The target is an SbtR-like C-terminal domain-containing transcriptional regulator from Actinomycetota: MENLSATVEDLLATQPPARALRTWFLRLADLIRIKHGLGDALNTATARDVIDATYAPVLGAIRRLLDAGEQAGELRPGLDESDVLLLMGCLWRVPAGTAGKAQADRLIDTVIHALRPA

The starting binder is an antibody Fv: VH: EVQLVESGGGLVQPGGSLRLSCAASGFTFSDYYIHWVRQAPGKGLEWVASISTSSGSTSYADSVKGRFTISADTSKNTAYLQMNSLRAEDTAVYYCARSAHGGGFGLEPPRGFDYWGQGTLVTVSS VL: DIQMTQSPSSLSASVGDRVTITCRASQSIADLLAWYQQKPGKAPKLLIYSASTLQSGVPSRFSGSRSGTDFTLTISSLQPEDFATYYCQQYYDSDSYTFGQGTKVEIK

Predicted starting complex, target first:
């Protein structure tokens, strides 16, 4: 989680903001699938305050990407980072495997399109 | 029944020390953070210190850092606030409060301070 | 530290009135904001967390909303038991939980 949050500047340095947002969320979705596979073992093995501490950095990373997109004219202003996180929740609910990856690609493209300026 | 009971308040001279206790019951103590929040007479709420009962990790307001120490004894379901080098501006009612951990593998936030004790008065006066 | 500025500092209202209290954060805190009610001589009571989520047991006349760094607590129809002081609190920064200065709601 923290490692992924720290990669935002690298993505923005190499990709336009809307594409950086896409890449970032697909990586988050992959990480969440790994965490789901570890499930109860992860929750009992890791101190819960350490897990809780990932929420604010995740929202901060999204805020940074949304601000960059607004400044570049690629994303509309006034987007709420917690709303975007909720919208992107669909990405880690798709099935595993090739079909699920294709579905995730379609879903993220639909969401990113909706976040563009009118 | 969830209970948080503060004790240990009283009158103390400037420069003195006092230890507050927060006895918890009716819930699994290790599932919660414990916080100390103070309120000077006629004033608003000021956060003082927090502890994670699961890891022992602590945090402090700048106004008390270096003078106050929060701790917890999970075998007694009790948190403590050791207050040293007390000053007149430390005069307040001291509340303990709890907050639950988040969920969703870090994608759901911790919640607010959902239960508070009754408070214990600390008066720092010459 | 993240500053939380509440307004108004006090207000007078009648039973049945719609009451609105605002809280502004000095930086983004996402939705990590709580509202508390405190009656004289009593401990604070959690009303709302995550900006808009109602705590269990809290009457539905209380609601919270967010617009950027501006947060609002609304009491849709003020009741006699709602005369109290209200505080907002950010918990975005776990190293510095900051409260607003409070809003006293008084009977007109």
């Amino acid at each position: 989680m923290e490692n992924l949050s720290a990669t935002v500047e690298d993505l923005l340095a190499t990709q336009p903001p809307a594409r950086a947002l896409r890449t970032w969320f697909l990586r988050l979705a992959d990480l969440i699938r790994i965490k789901h596979g570890l499930g109860d073992a992860l929750n009992t093995a890791t101190a819960r305050d350490v897990i809780d501490a990932t929420y604010a950095p995740v929202l901060g990373a999204i805020r940074r990407l949304l601000d960059a997109g607004e400044q570049a004219g690629e994303l509309r202003p006034g987007l709420d980072e917690s709303d975007v996180l909720l919208l992107m929740g669909c990405l880690w609910r798709v099935p595993a495997g090739t079909a699920g990856k294709a579905q995730a690609d379609r879903l993220i493209d639909t969401v990113i399109h909706a976040l563009r300026p009118a | 029944e969830v209970q948080l009971v503060e004790s240990g308040g009283g009158l103390v001279q400037p420069g003195g020390s006092l230890r507050l206790s927060c006895a918890a019951s009716g819930f699994t103590f290790s599932d919660y953070y414990i916080h100390w929040v103070r309120q000077a007479p006629g004033k608003g709420l000021e956060w003082v210190a927090s502890i994670s009962t699961s890891s022992g990790s602590t945090s402090y307001a700048d106004s008390v850092k270096g003078r106050f120490t929060i701790s917890a004894d999970t075998s007694k379901n009790t948190a403590y606030l050791q207050m040293n080098s007390l000053r007149a501006e430390d005069t307040a009612v001291y509340y303990c409060a709890r907050s639950a951990h988040g969920g969703g593998f870090g994608l759901e936030p911790p919640r607010g301070f959902d239960y508070w004790g009754q408070g214990t008065l600390v008066t720092v006066s010459s | 530290d993240i500053q939380m500025t509440q307004s108004p500092s006090s207000l007078s209202a009648s039973v049945g009135d719609r009451v609105t209290i605002t809280c502004r954060a000095s930086q983004s805190i996402a939705d990590l904001l709580a509202w508390y009610q405190q009656k004289p001589g009593k401990a604070p009571k959690l009303l709302i967390y995550s900006a808009s989520t109602l705590q269990s047991g809290v009457p539905s006349r209380f609601s919270g909303s967010r617009s950027g760094t501006d947060f609002t607590l609304t009491i849709s129809s003020l009741q006699p038991e709602d005369f109290a002081t209200y505080y907002c609190q950010q918990y975005y920064d776990s190293d510095s939980y900051t409260f607003g200065q409070g809003t006293k709601v008084e009977i007109k």

The site is largely helical. Arg48, Asp49 and Asp52 form a charged patch facing the heavy chain, whose CDR-H3 loop also reaches Ile32, Tyr55 and Trp92. The light chain meets Tyr55, Ala56, Leu59 and the acidic pair Asp80 and Glu81.

Binder residues are labelled heavy or light and numbered sequentially along each chain; unlabelled residues are the target's. All structures and binding effects here are computed predictions, and none was measured. Each round modifies the incumbent, the best design so far.

## Round 1: heavy 31 and 33

Heavy D31S replaces a salt-bridge partner of Arg48, and heavy Y33A removes a ring that packs against Asp49 and hydrogen-bonds to Asp52. The swaps leave a far weaker predicted binder, with no reliable pose. Losing two holds on the charged patch is the likely cause.

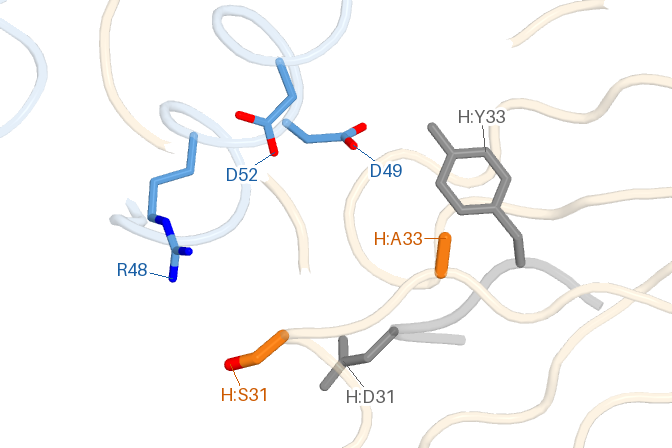
Heavy D31S and Y33A near Arg48, Asp49 and Asp52, with old side chains gray, new ones orange and target residues blue. These views use one predicted model apiece and draw its polar contacts as dashes; the text follows the consensus of the predictions, so the two can differ.

## Round 2: heavy 105 and 109

Heavy F105L changes a ring lying against Lys35, His36 and Gly39, and heavy P109M a proline resting on Tyr55. With both, predicted engagement is severely impaired, and the binder's placement becomes uncertain. Proline restricts the backbone, so its loss may loosen CDR-H3, though either swap could be responsible.

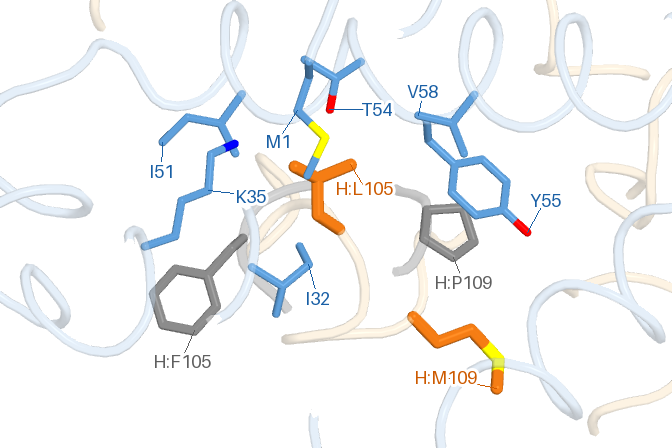
Heavy F105L and P109M overlaid on the earlier pose, near Ile32, Lys35 and Tyr55.

## Round 3: heavy 31 and 109

Heavy D31E lengthens the acid paired with Arg48, while heavy P109E replaces the proline on Tyr55. The variant is predicted to associate far less readily than the incumbent, and no clear pose emerges. The longer acid may misalign the salt bridge, or a charge may suit the tyrosine ring poorly.

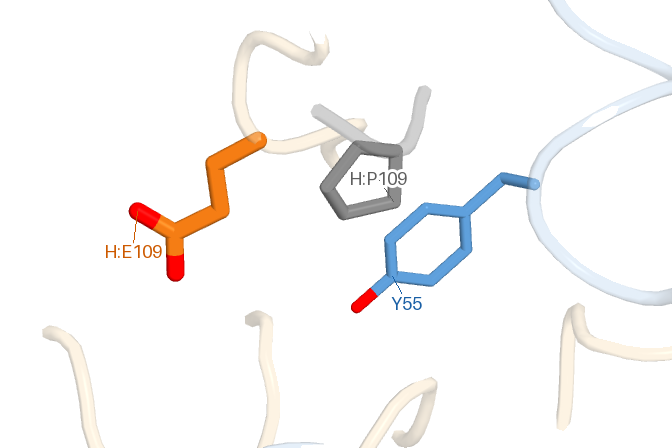
Heavy P109E overlaid on the earlier pose, beside Tyr55.

## Round 4: light 32 and 92

Light L32Y enlarges a residue touching Tyr55, and light Y92K replaces the ring covering Ala56. In predicted binding, the pair is far inferior to the incumbent. Without a dependable pose, one can only infer that extra bulk or a charge disrupts this nonpolar surface.

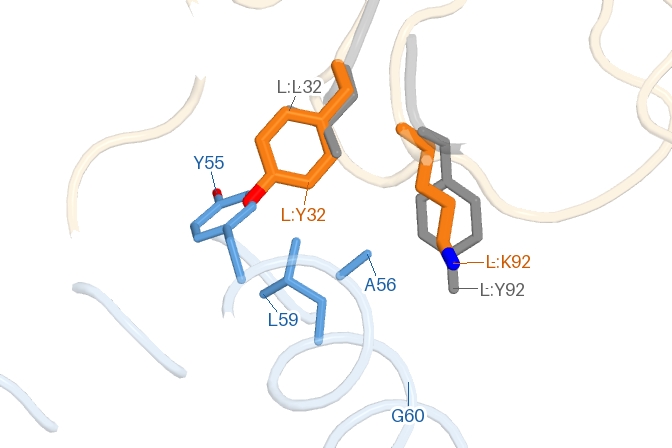
Light L32Y and Y92K overlaid on the earlier pose, near Tyr55, Ala56 and Leu59.

## Round 5: heavy 33 and 55

Heavy Y33N shortens the residue spanning Asp49 and Asp52, and heavy S55H replaces a hydroxyl bonded to Asp49. The result is a much weaker predicted binder with an unresolved placement. Both newcomers can donate hydrogen bonds, but probably not from the same positions.

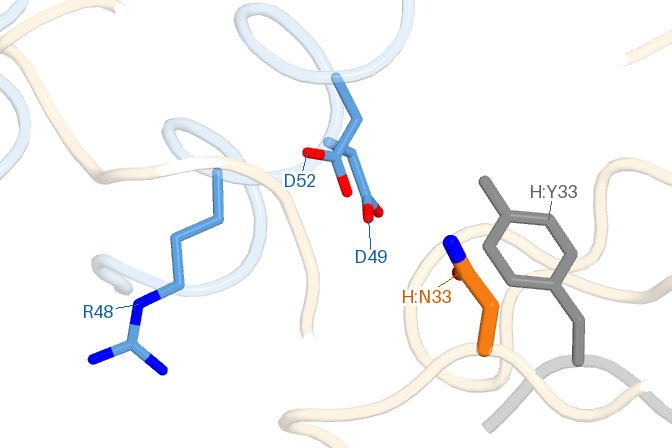
Heavy Y33N near Arg48, Asp49 and Asp52.

## Round 6: heavy 52 and 57

Heavy S52R replaces a serine that nestles against Asp49 and hydrogen-bonds to it; heavy S57N alters one that only grazes it. If the binder takes on both, engagement is expected to suffer greatly. No credible pose remains. Arginine complements aspartate in charge, but may be too large here.

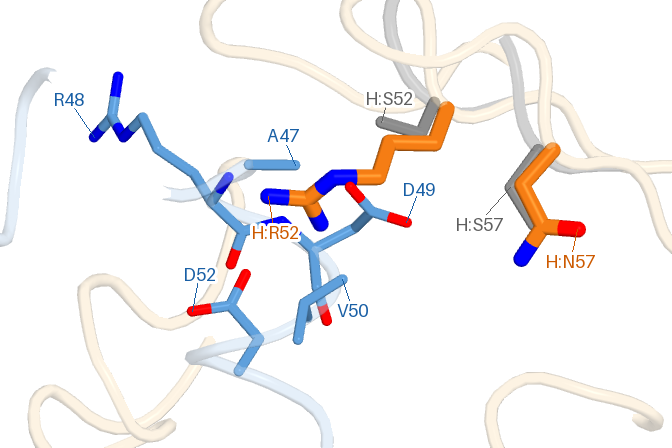
Heavy S52R and S57N overlaid on the earlier pose, near Arg48, Asp49 and Asp52.

## Round 7: heavy 33 and 52

Heavy Y33N returns with heavy S52A, changing the tyrosine bonded to Asp52 and a serine bonded to Asp49. Predicted association falls far below the incumbent's, again without a settled pose. Alanine is unlikely to crowd anything, which points to lost bonds and packing.

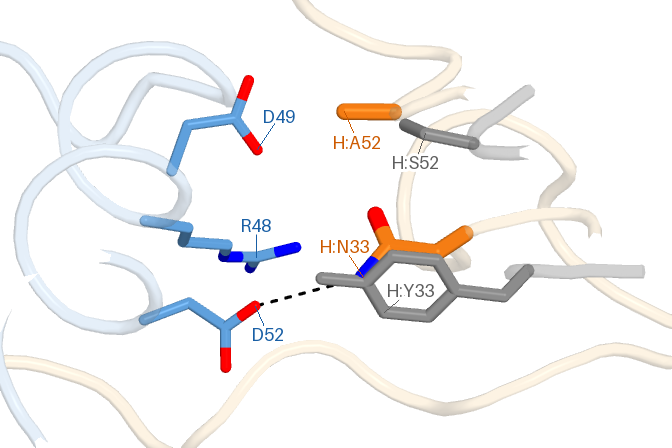
Heavy Y33N and S52A near Arg48, Asp49 and Asp52.

## Round 8: heavy 33 and 55

Heavy Y33E puts an acid where tyrosine meets Asp49 and Asp52, and heavy S55T adds a methyl to a serine bonded to Asp49. The design is computed to be greatly inferior, with no trustworthy pose. Repulsion between acids is plausible, although threonine's effect is not isolated.

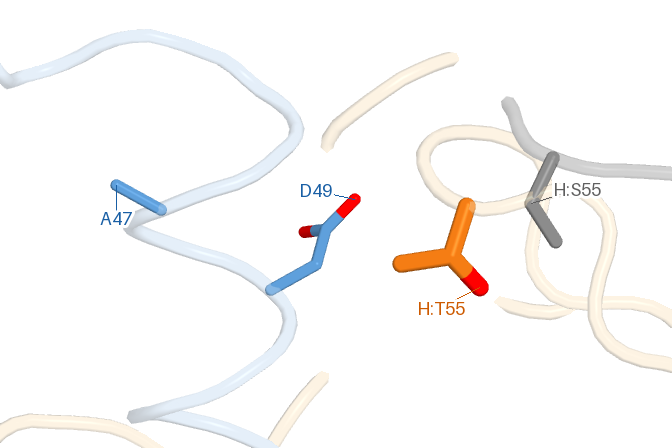
Heavy S55T near Ala47 and Asp49.

## Round 9: heavy 109 and 110

Heavy P109Y and P110Y replace the prolines packed against Tyr55 and Asp52, respectively. They leave a much poorer predicted binder that cannot be placed with confidence. Two bulky rings on a freer backbone probably reshape the loop.

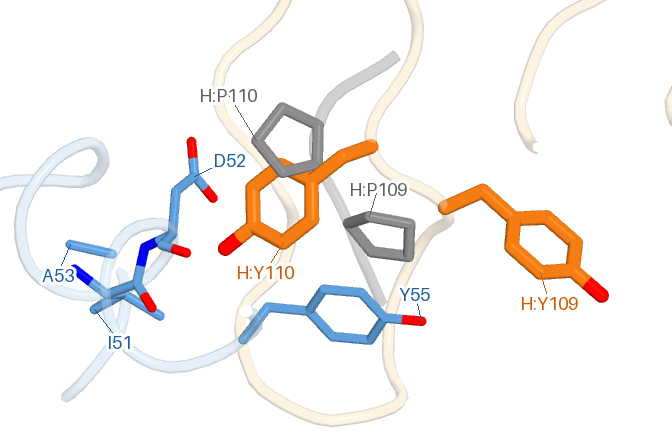
Heavy P109Y and P110Y overlaid on the earlier pose, near Asp52 and Tyr55.

## Round 10: heavy 102 and 107

Heavy G102E adds an acid where the backbone bonds to Asp52, and heavy L107F enlarges the leucine against Ile32 and Trp92. Modelled engagement is badly impaired and the pose is uncertain. Repulsion from Asp52 or crowding by phenylalanine could explain it. The starting design remains the incumbent.

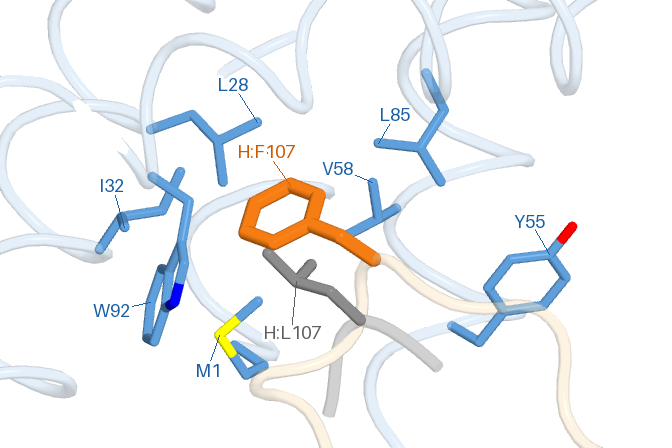
Heavy L107F near Ile32, Tyr55, Val58 and Trp92.

## Round 11: light 31 and 93

Light D31N neutralizes an acid that brushes Tyr55, Leu59 and Ser82. Light D93N neutralizes another with no persistent target contact. The variant is predicted to associate more readily and becomes the incumbent.

Light Asn31 only skims Leu59 and Ser82, and light Asn93 remains uninvolved. Heavy Ser55 gains packing with Ala45, while heavy Leu107 loses Trp92. These contacts do not explain the gain; less negative charge facing an acidic site might.

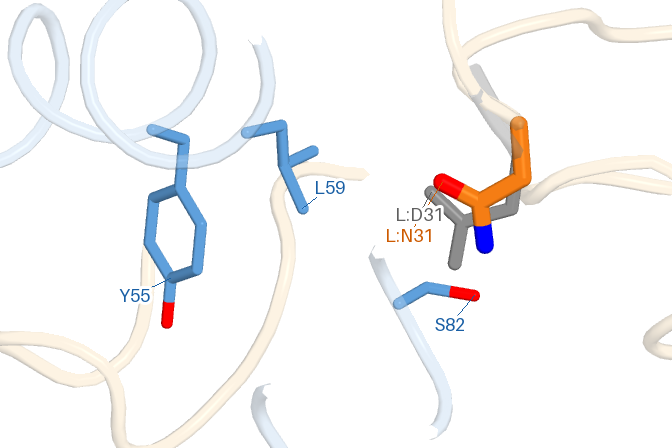
Light D31N near Tyr55, Leu59 and Ser82.

## Round 12: light 32 and 92

Light L32F enlarges a leucine now resting on Leu59, and light Y92G strips the ring from Ala56. For predicted binding, this is inferior to the incumbent.

Light Phe32 spreads over Tyr55, Ala56 and Leu59, and CDR-H3 gains contacts, but light Gly92 scarcely reaches Ala56 and Pro57. The added packing apparently cannot make up for the missing ring.

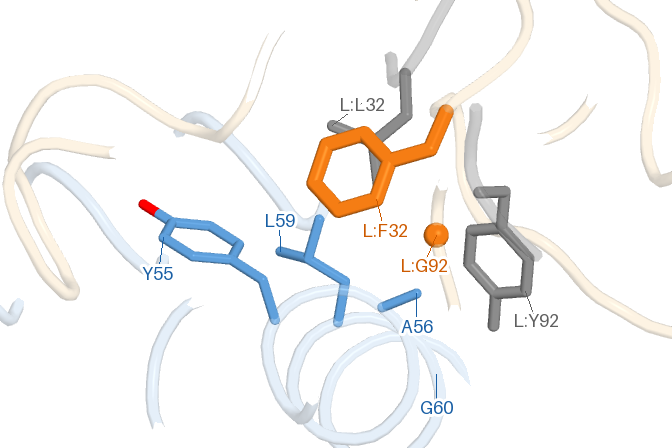
Light L32F and Y92G near Tyr55, Ala56 and Leu59.

## Round 13: heavy 30 and 33

Heavy S30V changes a marginal neighbor of Arg48, and heavy Y33V removes a tyrosine now hydrogen-bonded to both Asp49 and Asp52. The swaps leave a weaker predicted binder.

Heavy Val30 stays marginal, heavy Val33 makes no lasting contact, and heavy His101 loses its packing against Arg48. As in earlier rounds, the tyrosine's reach and hydroxyl seem hard to replace.

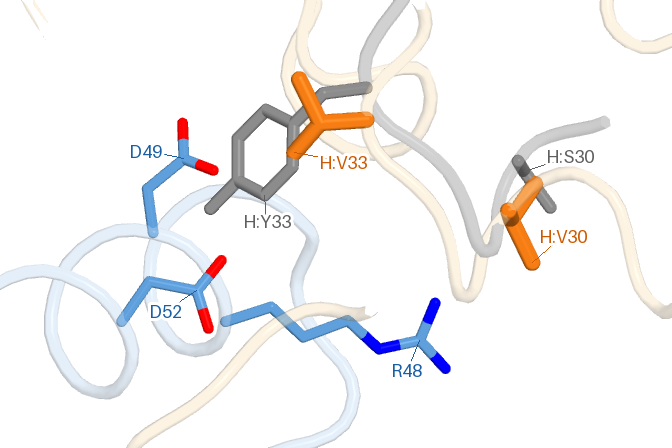
Heavy S30V and Y33V near Arg48, Asp49 and Asp52.

## Round 14: heavy 54 and 55

Heavy S54G and S55D replace two serines against Ala45, the second also bonded to Asp49. With these swaps, engagement is predicted to be impaired.

Heavy Gly54 keeps only faint contacts. Heavy Asp55 packs against Asp49 and bonds to it through the backbone, but brings like charges together, a probable penalty. Heavy His101 also shifts its hydrogen bond from Asp52 to Asp49.

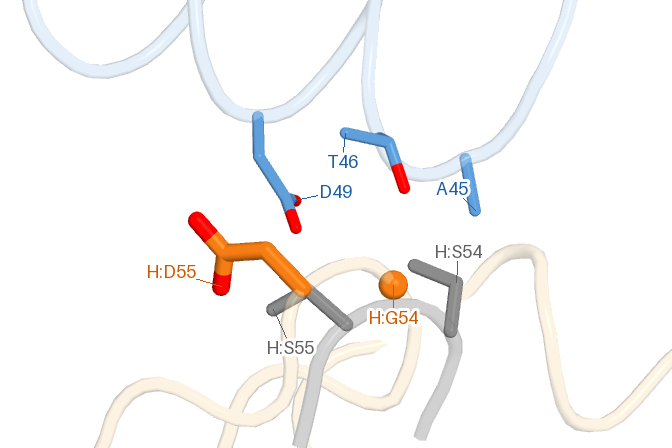
Heavy S54G and S55D near Ala45, Thr46 and Asp49.

## Round 15: heavy 102 and 108

Heavy G102T adds a side chain where the backbone bonds to Asp52, and heavy E108Q neutralizes a residue grazing Tyr55. The variant is expected to associate about as readily as the incumbent, which is retained.

Heavy Thr102 keeps the backbone bond, adds another hydrogen bond to Asp52, and packs against Asp52 and Tyr55. Heavy Gln108 stays peripheral, while heavy Phe105 gains contacts. Glycine thus seems replaceable here, but more contacts need not mean a better design.

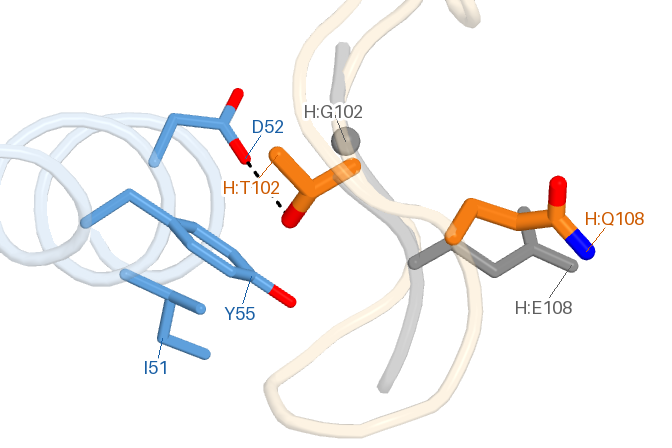
Heavy G102T and E108Q near Ile51, Asp52 and Tyr55.

## Round 16: heavy 101 and 105

Heavy H101L replaces a histidine that lies against Arg48 and bonds to Asp52. Heavy F105N removes a ring now packed against Met1, Ile32, Lys35 and Ile51. In predicted binding, the pair is superior and becomes the incumbent.

Heavy Leu101 packs against Arg48 and Asp49, while heavy Asn105 only brushes Lys35 and Ile51. Heavy Tyr33 and heavy Ser52 gain packing with Asp49, and heavy Ser54 bonds to the Arg48 backbone, as CDR-H2 loses its packing with Ala45. A closer fit around the charged patch may outweigh the lost ring, though neither swap can be credited alone.

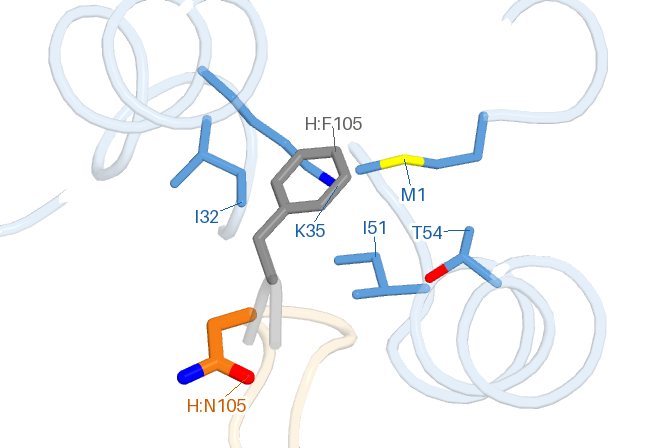
Heavy F105N near Met1, Ile32, Lys35 and Ile51.

## Round 17: light 91 and 92

Light Y91L changes a residue without sustained target contact, and light Y92W enlarges the ring on Ala56. They leave a stronger predicted binder, and both are kept.

Light Trp92 still covers Ala56, and light Leu91 stays uninvolved. Light Leu32 gains packing with Leu59, heavy Leu107 reaches Val58, and heavy Asn105 bonds to Asn43, while heavy Gly106 loses its backbone bond to Thr54. The pair may subtly reseat both chains.

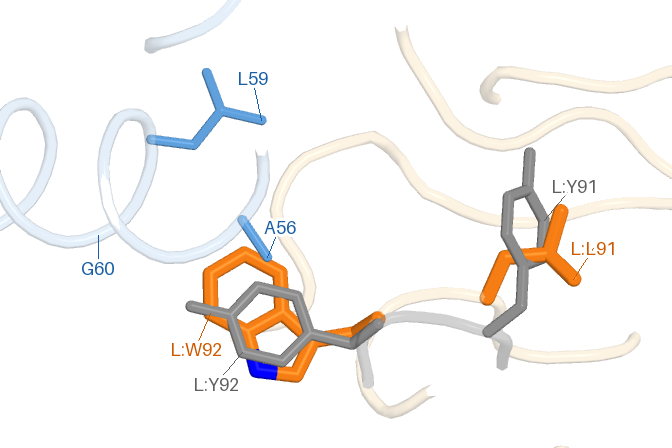
Light Y91L and Y92W near Ala56, Leu59 and Gly60.

## What the target wants

The best design overall carries heavy H101L and F105N with light D31N, Y91L, Y92W and D93N. It is predicted to bind far better than the start, with a confidently modelled interface: VH: EVQLVESGGGLVQPGGSLRLSCAASGFTFSDYYIHWVRQAPGKGLEWVASISTSSGSTSYADSVKGRFTISADTSKNTAYLQMNSLRAEDTAVYYCARSALGGGNGLEPPRGFDYWGQGTLVTVSS VL: DIQMTQSPSSLSASVGDRVTITCRASQSIANLLAWYQQKPGKAPKLLIYSASTLQSGVPSRFSGSRSGTDFTLTISSLQPEDFATYYCQQLWNSDSYTFGQGTKVEIK

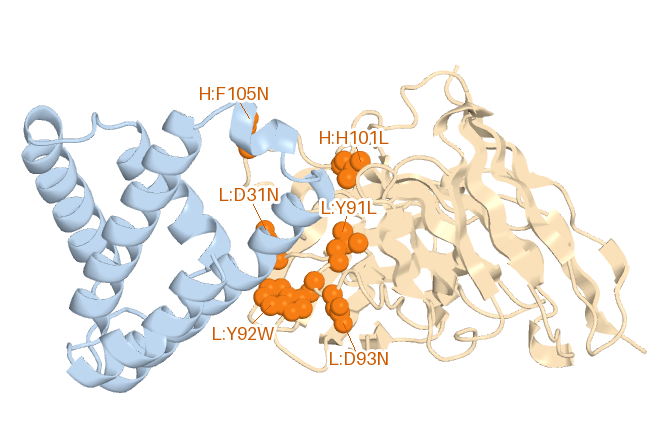
The final complex, target pale blue and binder pale orange, with side chains that differ from the start as orange spheres.

At the charged patch, the predictions favor heavy Asp31 paired with Arg48, heavy Tyr33 reaching Asp52, and small hydroxyls at heavy 52 and 55 bonding to Asp49. Heavy Leu101 packs alongside, and the backbone of heavy Gly102 bonds to Arg48 and Asp52.

On the nonpolar surface, they favor heavy Leu107 against Ile32, Val58 and Trp92, prolines at heavy 109 and 110 against Tyr55, light Leu32 against Tyr55 and Leu59, and a large aromatic at light 92 over Ala56. At the edges, neutral amides fit: heavy Asn105 bonds to Asn43 and light Asn31 to Ser82. Light Arg66, a framework residue, pairs with Asp80 and Glu81 despite the nearby Arg63.

The predictions disfavor new acids beside Asp49 or Asp52, bulky replacements for heavy Ser52 or Ser55, and loss of heavy Tyr33, the two prolines or the ring at light 92. Because every swap comes in a pair, these preferences are inferences, best supported where several rounds agree.